Mutating a minibinder against S-adenosylmethionine decarboxylase proenzyme

The target was S-adenosylmethionine decarboxylase proenzyme, the precursor of an enzyme of polyamine synthesis. Its binding site lay across several beta strands, bordered by a loop and a short helical stretch, and mixed aromatic side chains with polar and charged ones.

Target sequence: MKALGKHIIIELWGCDREMLDSQEVVEKALVEATEKCNATLLKVVTHKFAPQGVSGVAVIAESHISIHTWPELGYAALDIFTCGNADPYNGIPVFKEYFRASKANIMEIKRGVNFD

Starting binder sequence: GSSSVSEEELQFLLSLRARHIREEAKKMGRKDEIVKIMARTSLARMKNEGLGEELKEEREFLESLL

Here is the predicted structure of the unmutated complex.
């Protein structure tokens, strides 16, 4: 297979702490980001921790989006891996808007090329 | 806060948080105060969920940062 997966790591800083600590908001963000990335959502798993913080994963055909929040730091870590026609960069504005992030650091990881 | 996730899913989510902290420790330094906050709170979450033994490798790594 010649297809390359695109894998981006996103760090959001300066986020709204109440939004980061809301399981409902994290779940909505995962669903909307999957849609904006032109990916097919299979399942969403989220969990709210005590005393604060949410983790979640959107399971996508042959890929995923994950998020882990630290409301105590105003910080979220995201991992968007997509294949095929999906574009992981389209997910970034969704998360920035839901969490009202003031800063985003993005790192792209290229995954294997068939012609190595 | 409780959730509807299975124990397996919960272990997976906590292991991913620990993996992220490992990468932040490489990037920011093992003694960075933000890394220590992430480690301390993740350890508390593992304890609150009763998963310290199931996540022993992750727990020991996080403890090493404190």
């Amino acid at each position: 297979m010649k297809a390359l997966g695109k894998h981006i790591i996103i760090e959001l800083w300066g986020c709204d702490r109440e939004m980061l600590d809301s399981q409902e908001v994290v779940e909505k963000a995962l669903v909307e980001a999957t849609e904006k990335c032109n990916a097919t959502l299979l399942k969403v798993v989220t969990h709210k921790f005590a005393p604060q913080g949410v983790s979640g994963v959107a399971v996508i055909a042959e890929s995923h989006i994950s998020i882990h929040t630290w409301p105590e730091l105003g910080y979220a870590a995201l991992d968007i891996f997509t294949c095929g026609n999906a574009d992981p960069y389209n997910g970034i504005p969704v998360f920035k808007e839901y969490f009202r992030a003031s800063k985003a650091n993005i790192m792209e990881i290229k995954r294997g090329v068939n012609f190595d | 806060g409780s959730s509807s996730v299975s124990e397996e899913e919960l272990q997976f989510l906590l292991s991913l948080r620990a993996r992220h902290i490992r990468e932040e420790a490489k990037k920011m330094g093992r003694k960075d105060e933000i890394v220590k906050i992430m480690a301390r709170t993740s350890l508390a979450r593992m304890k609150n969920e009763g998963l310290g033994e199931e996540l022993k490798e992750e727990r020991e790594f996080l403890e090493s940062l404190l």

The 66-residue binder met the site mainly with two helices. The first ran over the target's strands, past Val45, Ser55, His68 and Trp70, while the second reached the target's Glu72 and Leu73 and its loop from Phe49 to Gly53. Each step placed one mutation in the best design so far. All structures and all statements about binding here came from computed predictions of the interface, and none was measured.

1. The first step put isoleucine in place of the binder's Leu13, which rested against the target's Ser55 from the first helix. When this mutation was introduced into the starting design, predicted binding declined, so leucine stayed. Ile13 touched the target's Phe49 instead of Ser55. Isoleucine is the same size as leucine but branches closer to the backbone, a shape that probably fitted the strand less well.

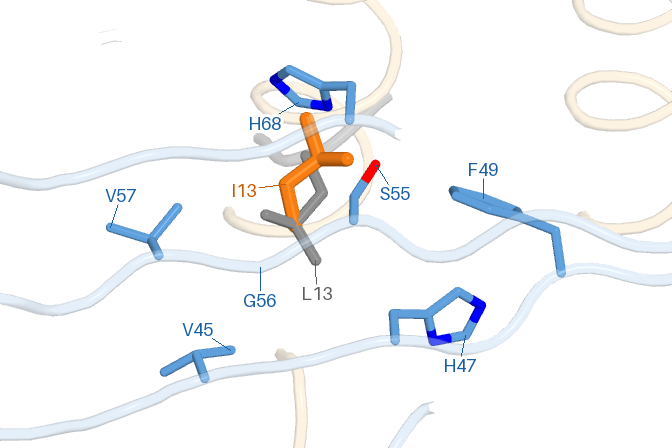
Isoleucine (orange) in place of Leu13 (gray), with target residues in blue, including Phe49, Ser55 and Gly56. Each close-up shows one of several predicted models, with close polar atoms joined by dashes; the text goes by what most predictions agree on, which may be fewer bonds.

2. Glycine was tried in place of Leu16, a first-helix residue lying against the target's His68. According to the prediction, this made the binder far better at holding the target, and the mutation was carried forward. Gly16 only grazed His68. The binder's Phe12 gained contact with the target's Val57 and its Thr41 formed a hydrogen bond to the target's Trp70, while its His20 lost contacts with the target's Trp70 and Tyr75. Removing an awkwardly placed leucine may have let the helices settle differently.

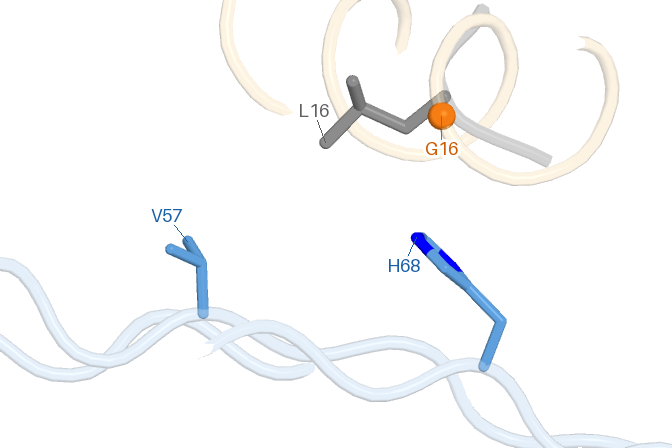
Glycine in place of Leu16, with the target's Val57 and His68.

3. In the second helix, leucine went in place of Met38, which nestled among the target's Trp70, Leu73 and Tyr75. Predicted affinity showed an improvement over the best design so far, and leucine was kept. Leu38 had the same partners, and the binder's Thr41 lost its hydrogen bond to the target's Glu72. These contacts did not explain the gain, though leucine, being less flexible, may have given up less freedom on entering the hydrophobic patch.

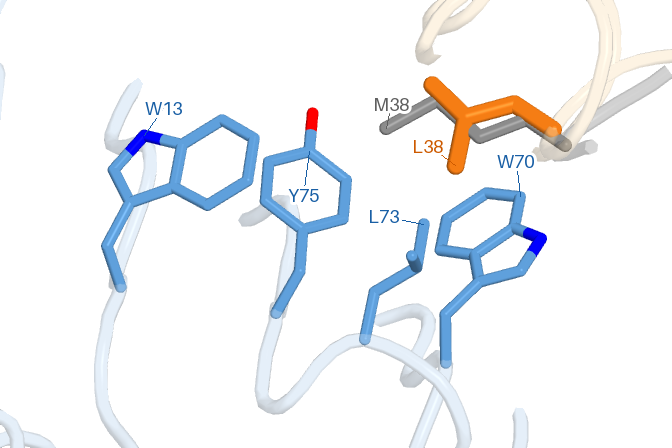
Leucine in place of Met38, among the target's Trp13, Trp70, Leu73 and Tyr75.

4. Next came tyrosine in place of the new Leu38, against the same target residues. When it was introduced, predicted binding fell sharply, and leucine remained. Tyr38 still touched Trp70, Leu73 and Tyr75, but the second helix made extra contacts elsewhere and the binder's Phe12 left the target's Val57. The ring was probably too bulky or too polar for a space that accepted methionine and leucine.

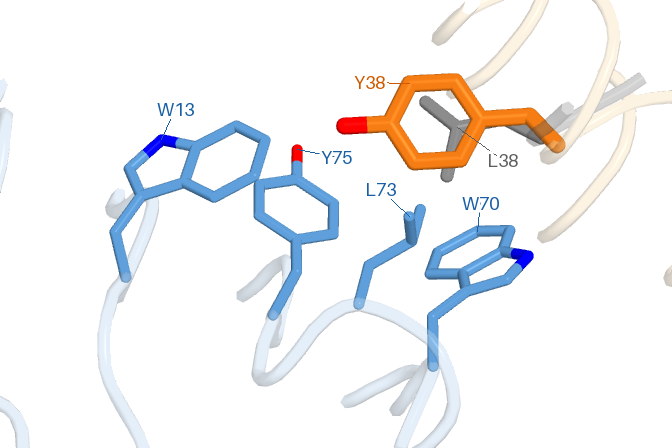
Tyrosine in place of Leu38, among the target's Trp13, Trp70, Leu73 and Tyr75.

5. Glutamine was put in place of Arg45, in the second helix. The arginine touched the target's Phe49, hydrogen-bonded to the backbone of its Gln52 and formed a salt bridge with its Glu72. The prediction rated the binder better at holding the target, and glutamine was adopted. Gln45 gave up the salt bridge but kept the other interactions, while the binder's Thr41 moved its hydrogen bond from the target's Trp70 to Glu72 and leaned on Trp70 instead. A shorter, neutral side chain may have served the loop while leaving Glu72 free for Thr41.

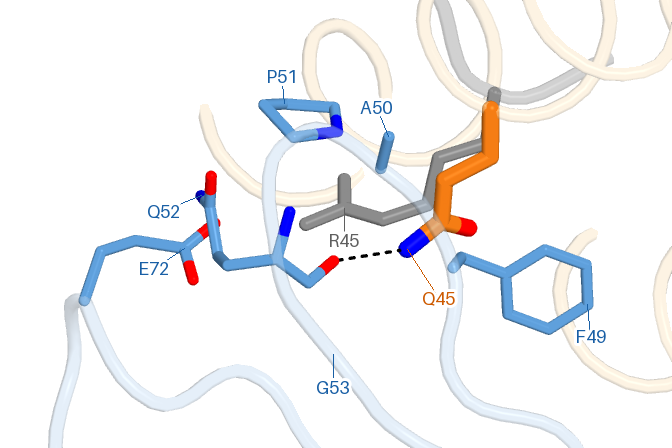
Glutamine in place of Arg45, with target residues including Phe49, Gln52 and Glu72.

6. This step tried methionine in place of Gly16, which scarcely reached the target's His68. Predicted affinity showed no real departure from the best design so far, so glycine stayed. Met16 lay against His68, but the first helix lost contacts with the target's Val45, Gly56 and Val57. Since a long side chain was tolerated, the earlier trouble with leucine probably involved more than size.

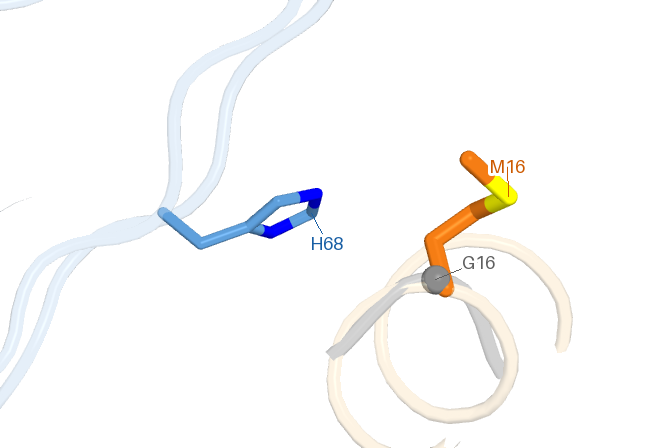
Methionine in place of Gly16, beside the target's His68.

7. Aspartate went in place of Ala44, a second-helix residue touching Pro51 in the target's loop. With this mutation, predicted binding held steady, and alanine was retained. Asp44 also touched Pro51, and its charge could presumably remain in water at the edge of the interface.

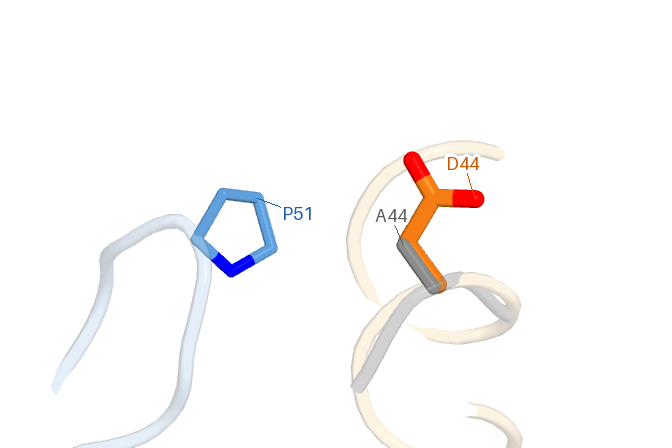
Aspartate in place of Ala44, beside the target's Pro51.

8. Valine was tested in place of Leu14, which leaned from the first helix onto the target's Phe49. According to the prediction, the binder was no better or worse at holding the target, and leucine stayed. Val14 still reached Phe49, suggesting that a smaller hydrophobic group could cover the ring adequately.

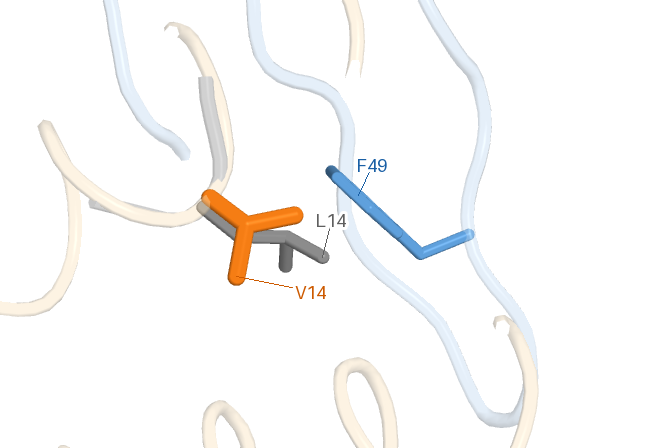
Valine in place of Leu14, beside the target's Phe49.

9. Threonine was put in place of Glu9, early in the first helix, where the glutamate formed a salt bridge with the target's Lys43 and touched its Val45. Computed affinity was about level with the best design so far, which was left unchanged. Thr9 lost the salt bridge and only brushed Val45, and nearby binder residues lost contacts with the target's Val45, Gly56 and Val57. The salt bridge probably contributed little, as is common when water competes for the charges.

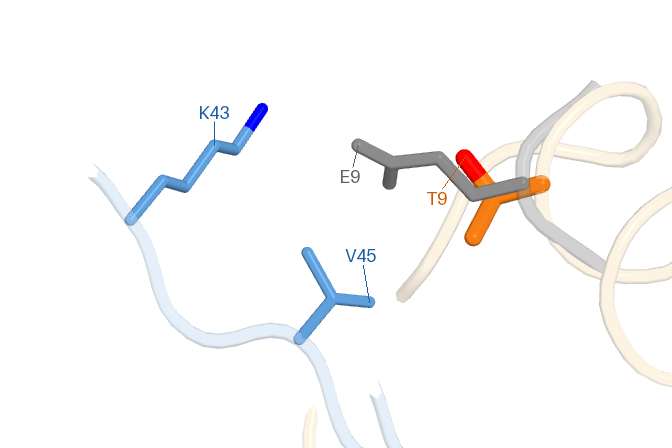
Threonine in place of Glu9, with the target's Lys43 and Val45.

10. Asparagine was then tried in place of Gly16, with its faint contact to the target's His68. When it was introduced, modelled binding held steady, so glycine remained. Asn16 both touched and hydrogen-bonded to His68, while the binder's Phe12 lost the target's Val57. The new hydrogen bond may have done little more than replace bonds to water.

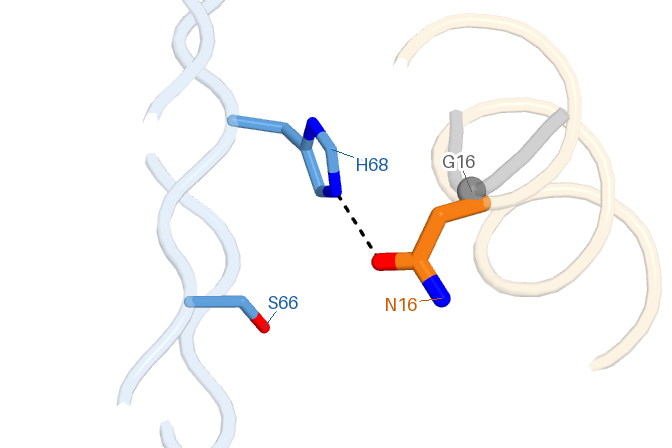
Asparagine in place of Gly16, with the target's Ser66 and His68.

11. Tyrosine went in place of His20, a first-helix residue that by this stage touched the target's Trp70 and Ala77 and hydrogen-bonded to its Tyr75. The prediction left the binder's hold about the same, and histidine was kept. Tyr20 preserved those interactions, added packing against Tyr75 and reached the target's Glu11 with a hydrogen bond. Either ring seemed to suit this spot, and the longer reach brought no evident benefit.

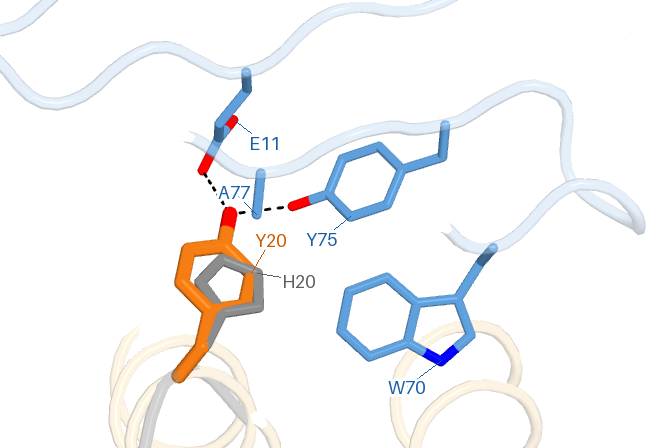
Tyrosine in place of His20, with the target's Glu11, Trp70, Tyr75 and Ala77.

12. This step put asparagine in place of Glu9, the binder's partner for the target's Lys43 and Val45. Expected affinity did not noticeably depart from the best design so far, and glutamate stayed. Asn9 kept the Val45 contact without the salt bridge, supporting the inference that this charge pair was dispensable.

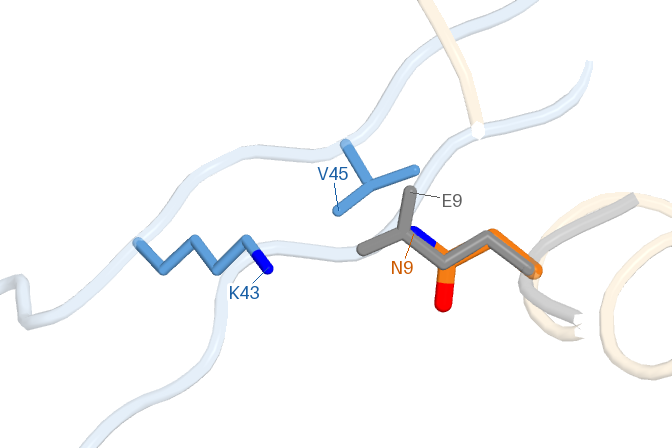
Asparagine in place of Glu9, with the target's Lys43 and Val45.

13. Glutamate was tried in place of Leu14, on the target's Phe49. When it entered the best design so far, predicted binding declined steeply, and the mutation was dropped. Glu14 still touched Phe49, but among other shifts the binder's Arg17 lost its hydrogen bond to the backbone of the target's Val54, and its Leu38 left the target's Leu73. As valine had been tolerated, the likely cost was pressing a negative charge against a nonpolar ring.

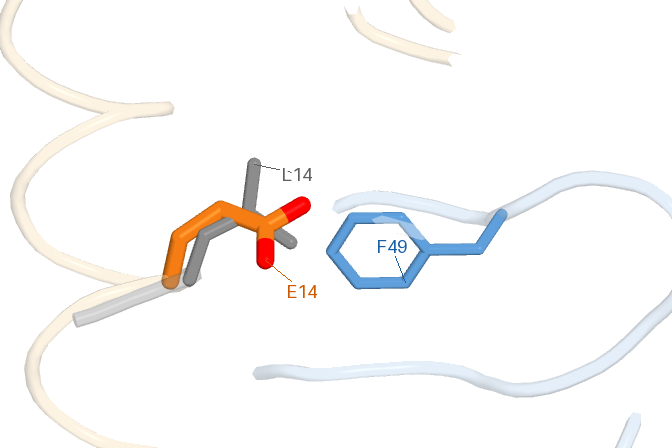
Glutamate in place of Leu14, beside the target's Phe49.

14. Glutamate went in place of Arg17, in the middle of the first helix. The arginine hydrogen-bonded to the target's Ser55 and the backbones of its Val54 and Thr69, and lay against its His68 and Trp70. According to the prediction, the binder became far worse at holding the target, so arginine remained. No reliable bound arrangement emerged, leaving the new contacts unknown. Glutamate is shorter and cannot donate arginine's hydrogen bonds, so it probably removed a central anchor.

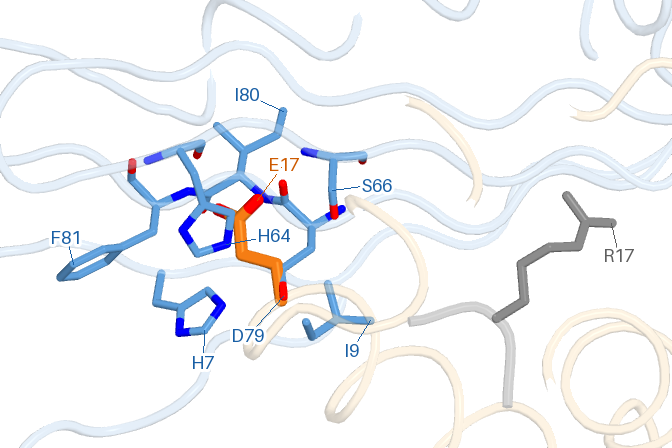
Glutamate in place of Arg17, overlaid on the earlier design's pose, with target residues including His64, Ser66 and Asp79.

15. Aspartate was put in place of the binder's Glu49, a second-helix residue that hydrogen-bonded to the target's His47 and touched the target's Phe49. Predicted affinity roughly matched the best design so far, and glutamate was retained. Asp49 kept the hydrogen bond but no longer touched the ring, so that packing was apparently minor.

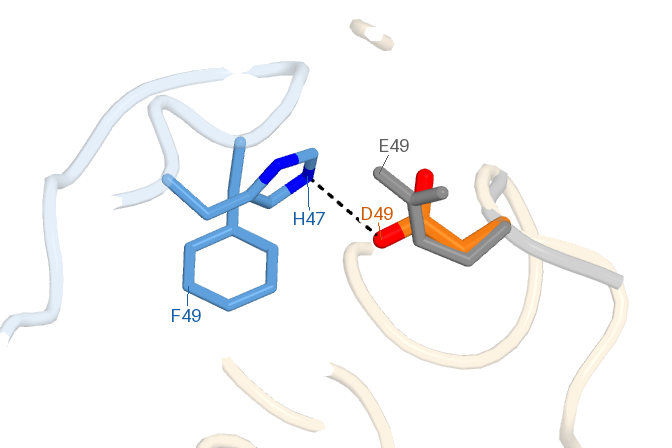
Aspartate in place of Glu49, with the target's His47 and Phe49.

16. Glycine was tested in place of Ser42, which skimmed the target's Trp70 from the second helix. With glycine introduced, computed binding held steady, and serine stayed. Gly42 made no consistent contact with the target, and the serine probably had little contribution to lose.

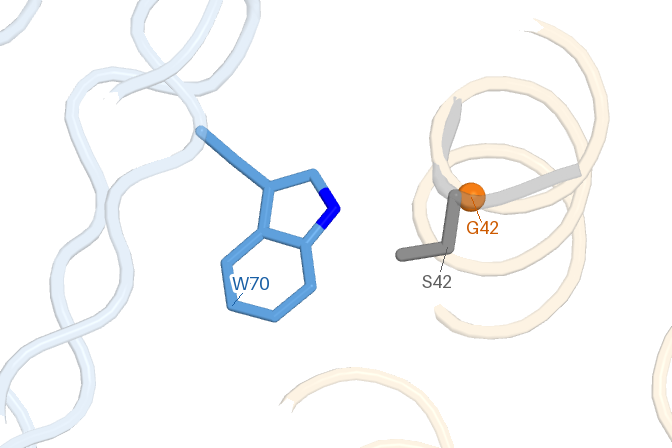
Glycine in place of Ser42, near the target's Trp70.

17. Glutamate was tried in place of Leu13, which now lay over the target's Ser55 and Gly56. The prediction made the binder much worse at holding the target, and leucine was kept. The variant could not be placed on the target with confidence. A charged group would likely have had to shed water against this strand without a compensating partner.

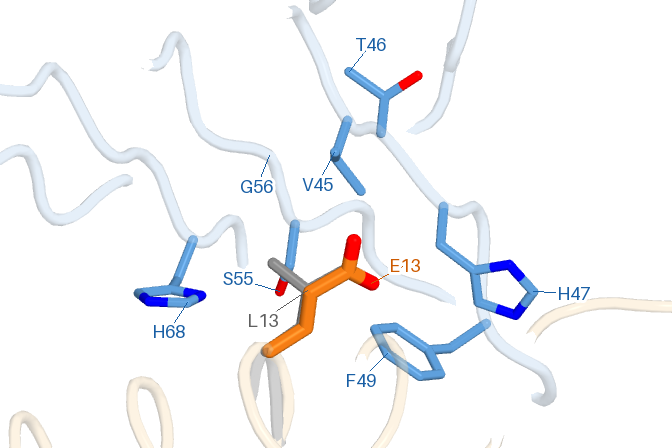
Glutamate in place of Leu13, overlaid on the earlier design's pose, with target residues including His47, Ser55 and Gly56.

18. Isoleucine went in place of Gln45, which touched the target's Phe49 and hydrogen-bonded to the backbone of its Gln52. Predicted affinity showed a large decline from the best design so far, so glutamine remained. Ile45 still touched Phe49 but could not make the hydrogen bond. Both arginine and glutamine had supplied that bond, making its loss a likely cause, although isoleucine's branched shape may also have mattered.

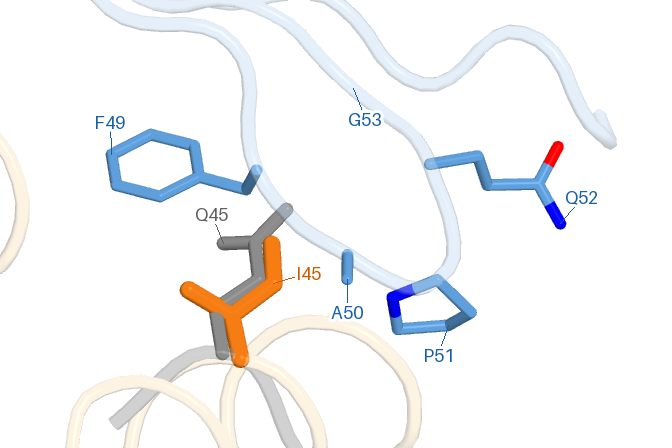
Isoleucine in place of Gln45, with the target's Phe49 through Gly53.

The best design overall was the one reached in step 5, with glycine in place of Leu16, leucine in place of Met38 and glutamine in place of Arg45. It was predicted to bind far better than the starting design, and its interface was modelled with confidence.

Final binder sequence: GSSSVSEEELQFLLSGRARHIREEAKKMGRKDEIVKILARTSLAQMKNEGLGEELKEEREFLESLL

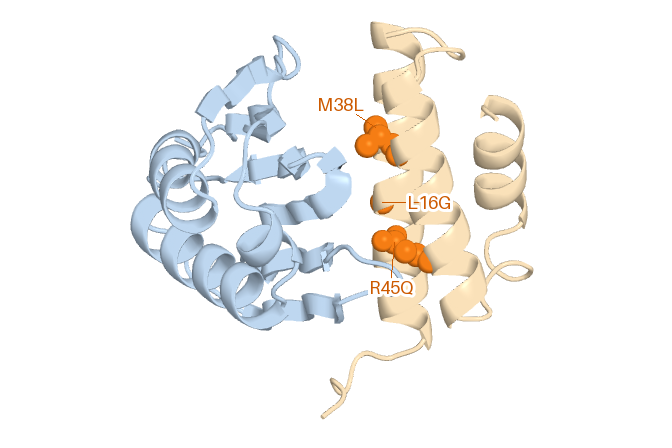
The whole final complex, with the target in pale blue, the binder in pale orange and the side chains that differ from the start as orange spheres.

On the binder's first helix, the predictions favored arginine at position 17, hydrogen-bonding into the target's strands, with hydrophobic residues beside it. Position 13 did best with leucine over the target's Ser55 and Gly56, and position 14 accepted leucine or valine against the target's Phe49. At position 16, glycine was much preferred to leucine, although methionine and asparagine later did about as well as glycine.

On the second helix, they favored leucine at position 38, in the patch formed by the target's Trp70, Leu73 and Tyr75. Position 45 appeared to need a hydrogen-bond donor for the backbone of the target's Gln52, with glutamine the best of those tried. Binder positions 9, 20, 42, 44 and 49 tolerated the mutations tested but gained nothing from them.

The predictions argued against glutamate at binder positions 13, 14 and 17, isoleucine at 13 and 45, leucine at 16 and tyrosine at 38. Overall, they favored well-fitted aliphatic side chains on the target's aromatic residues, together with polar side chains able to reach its backbone.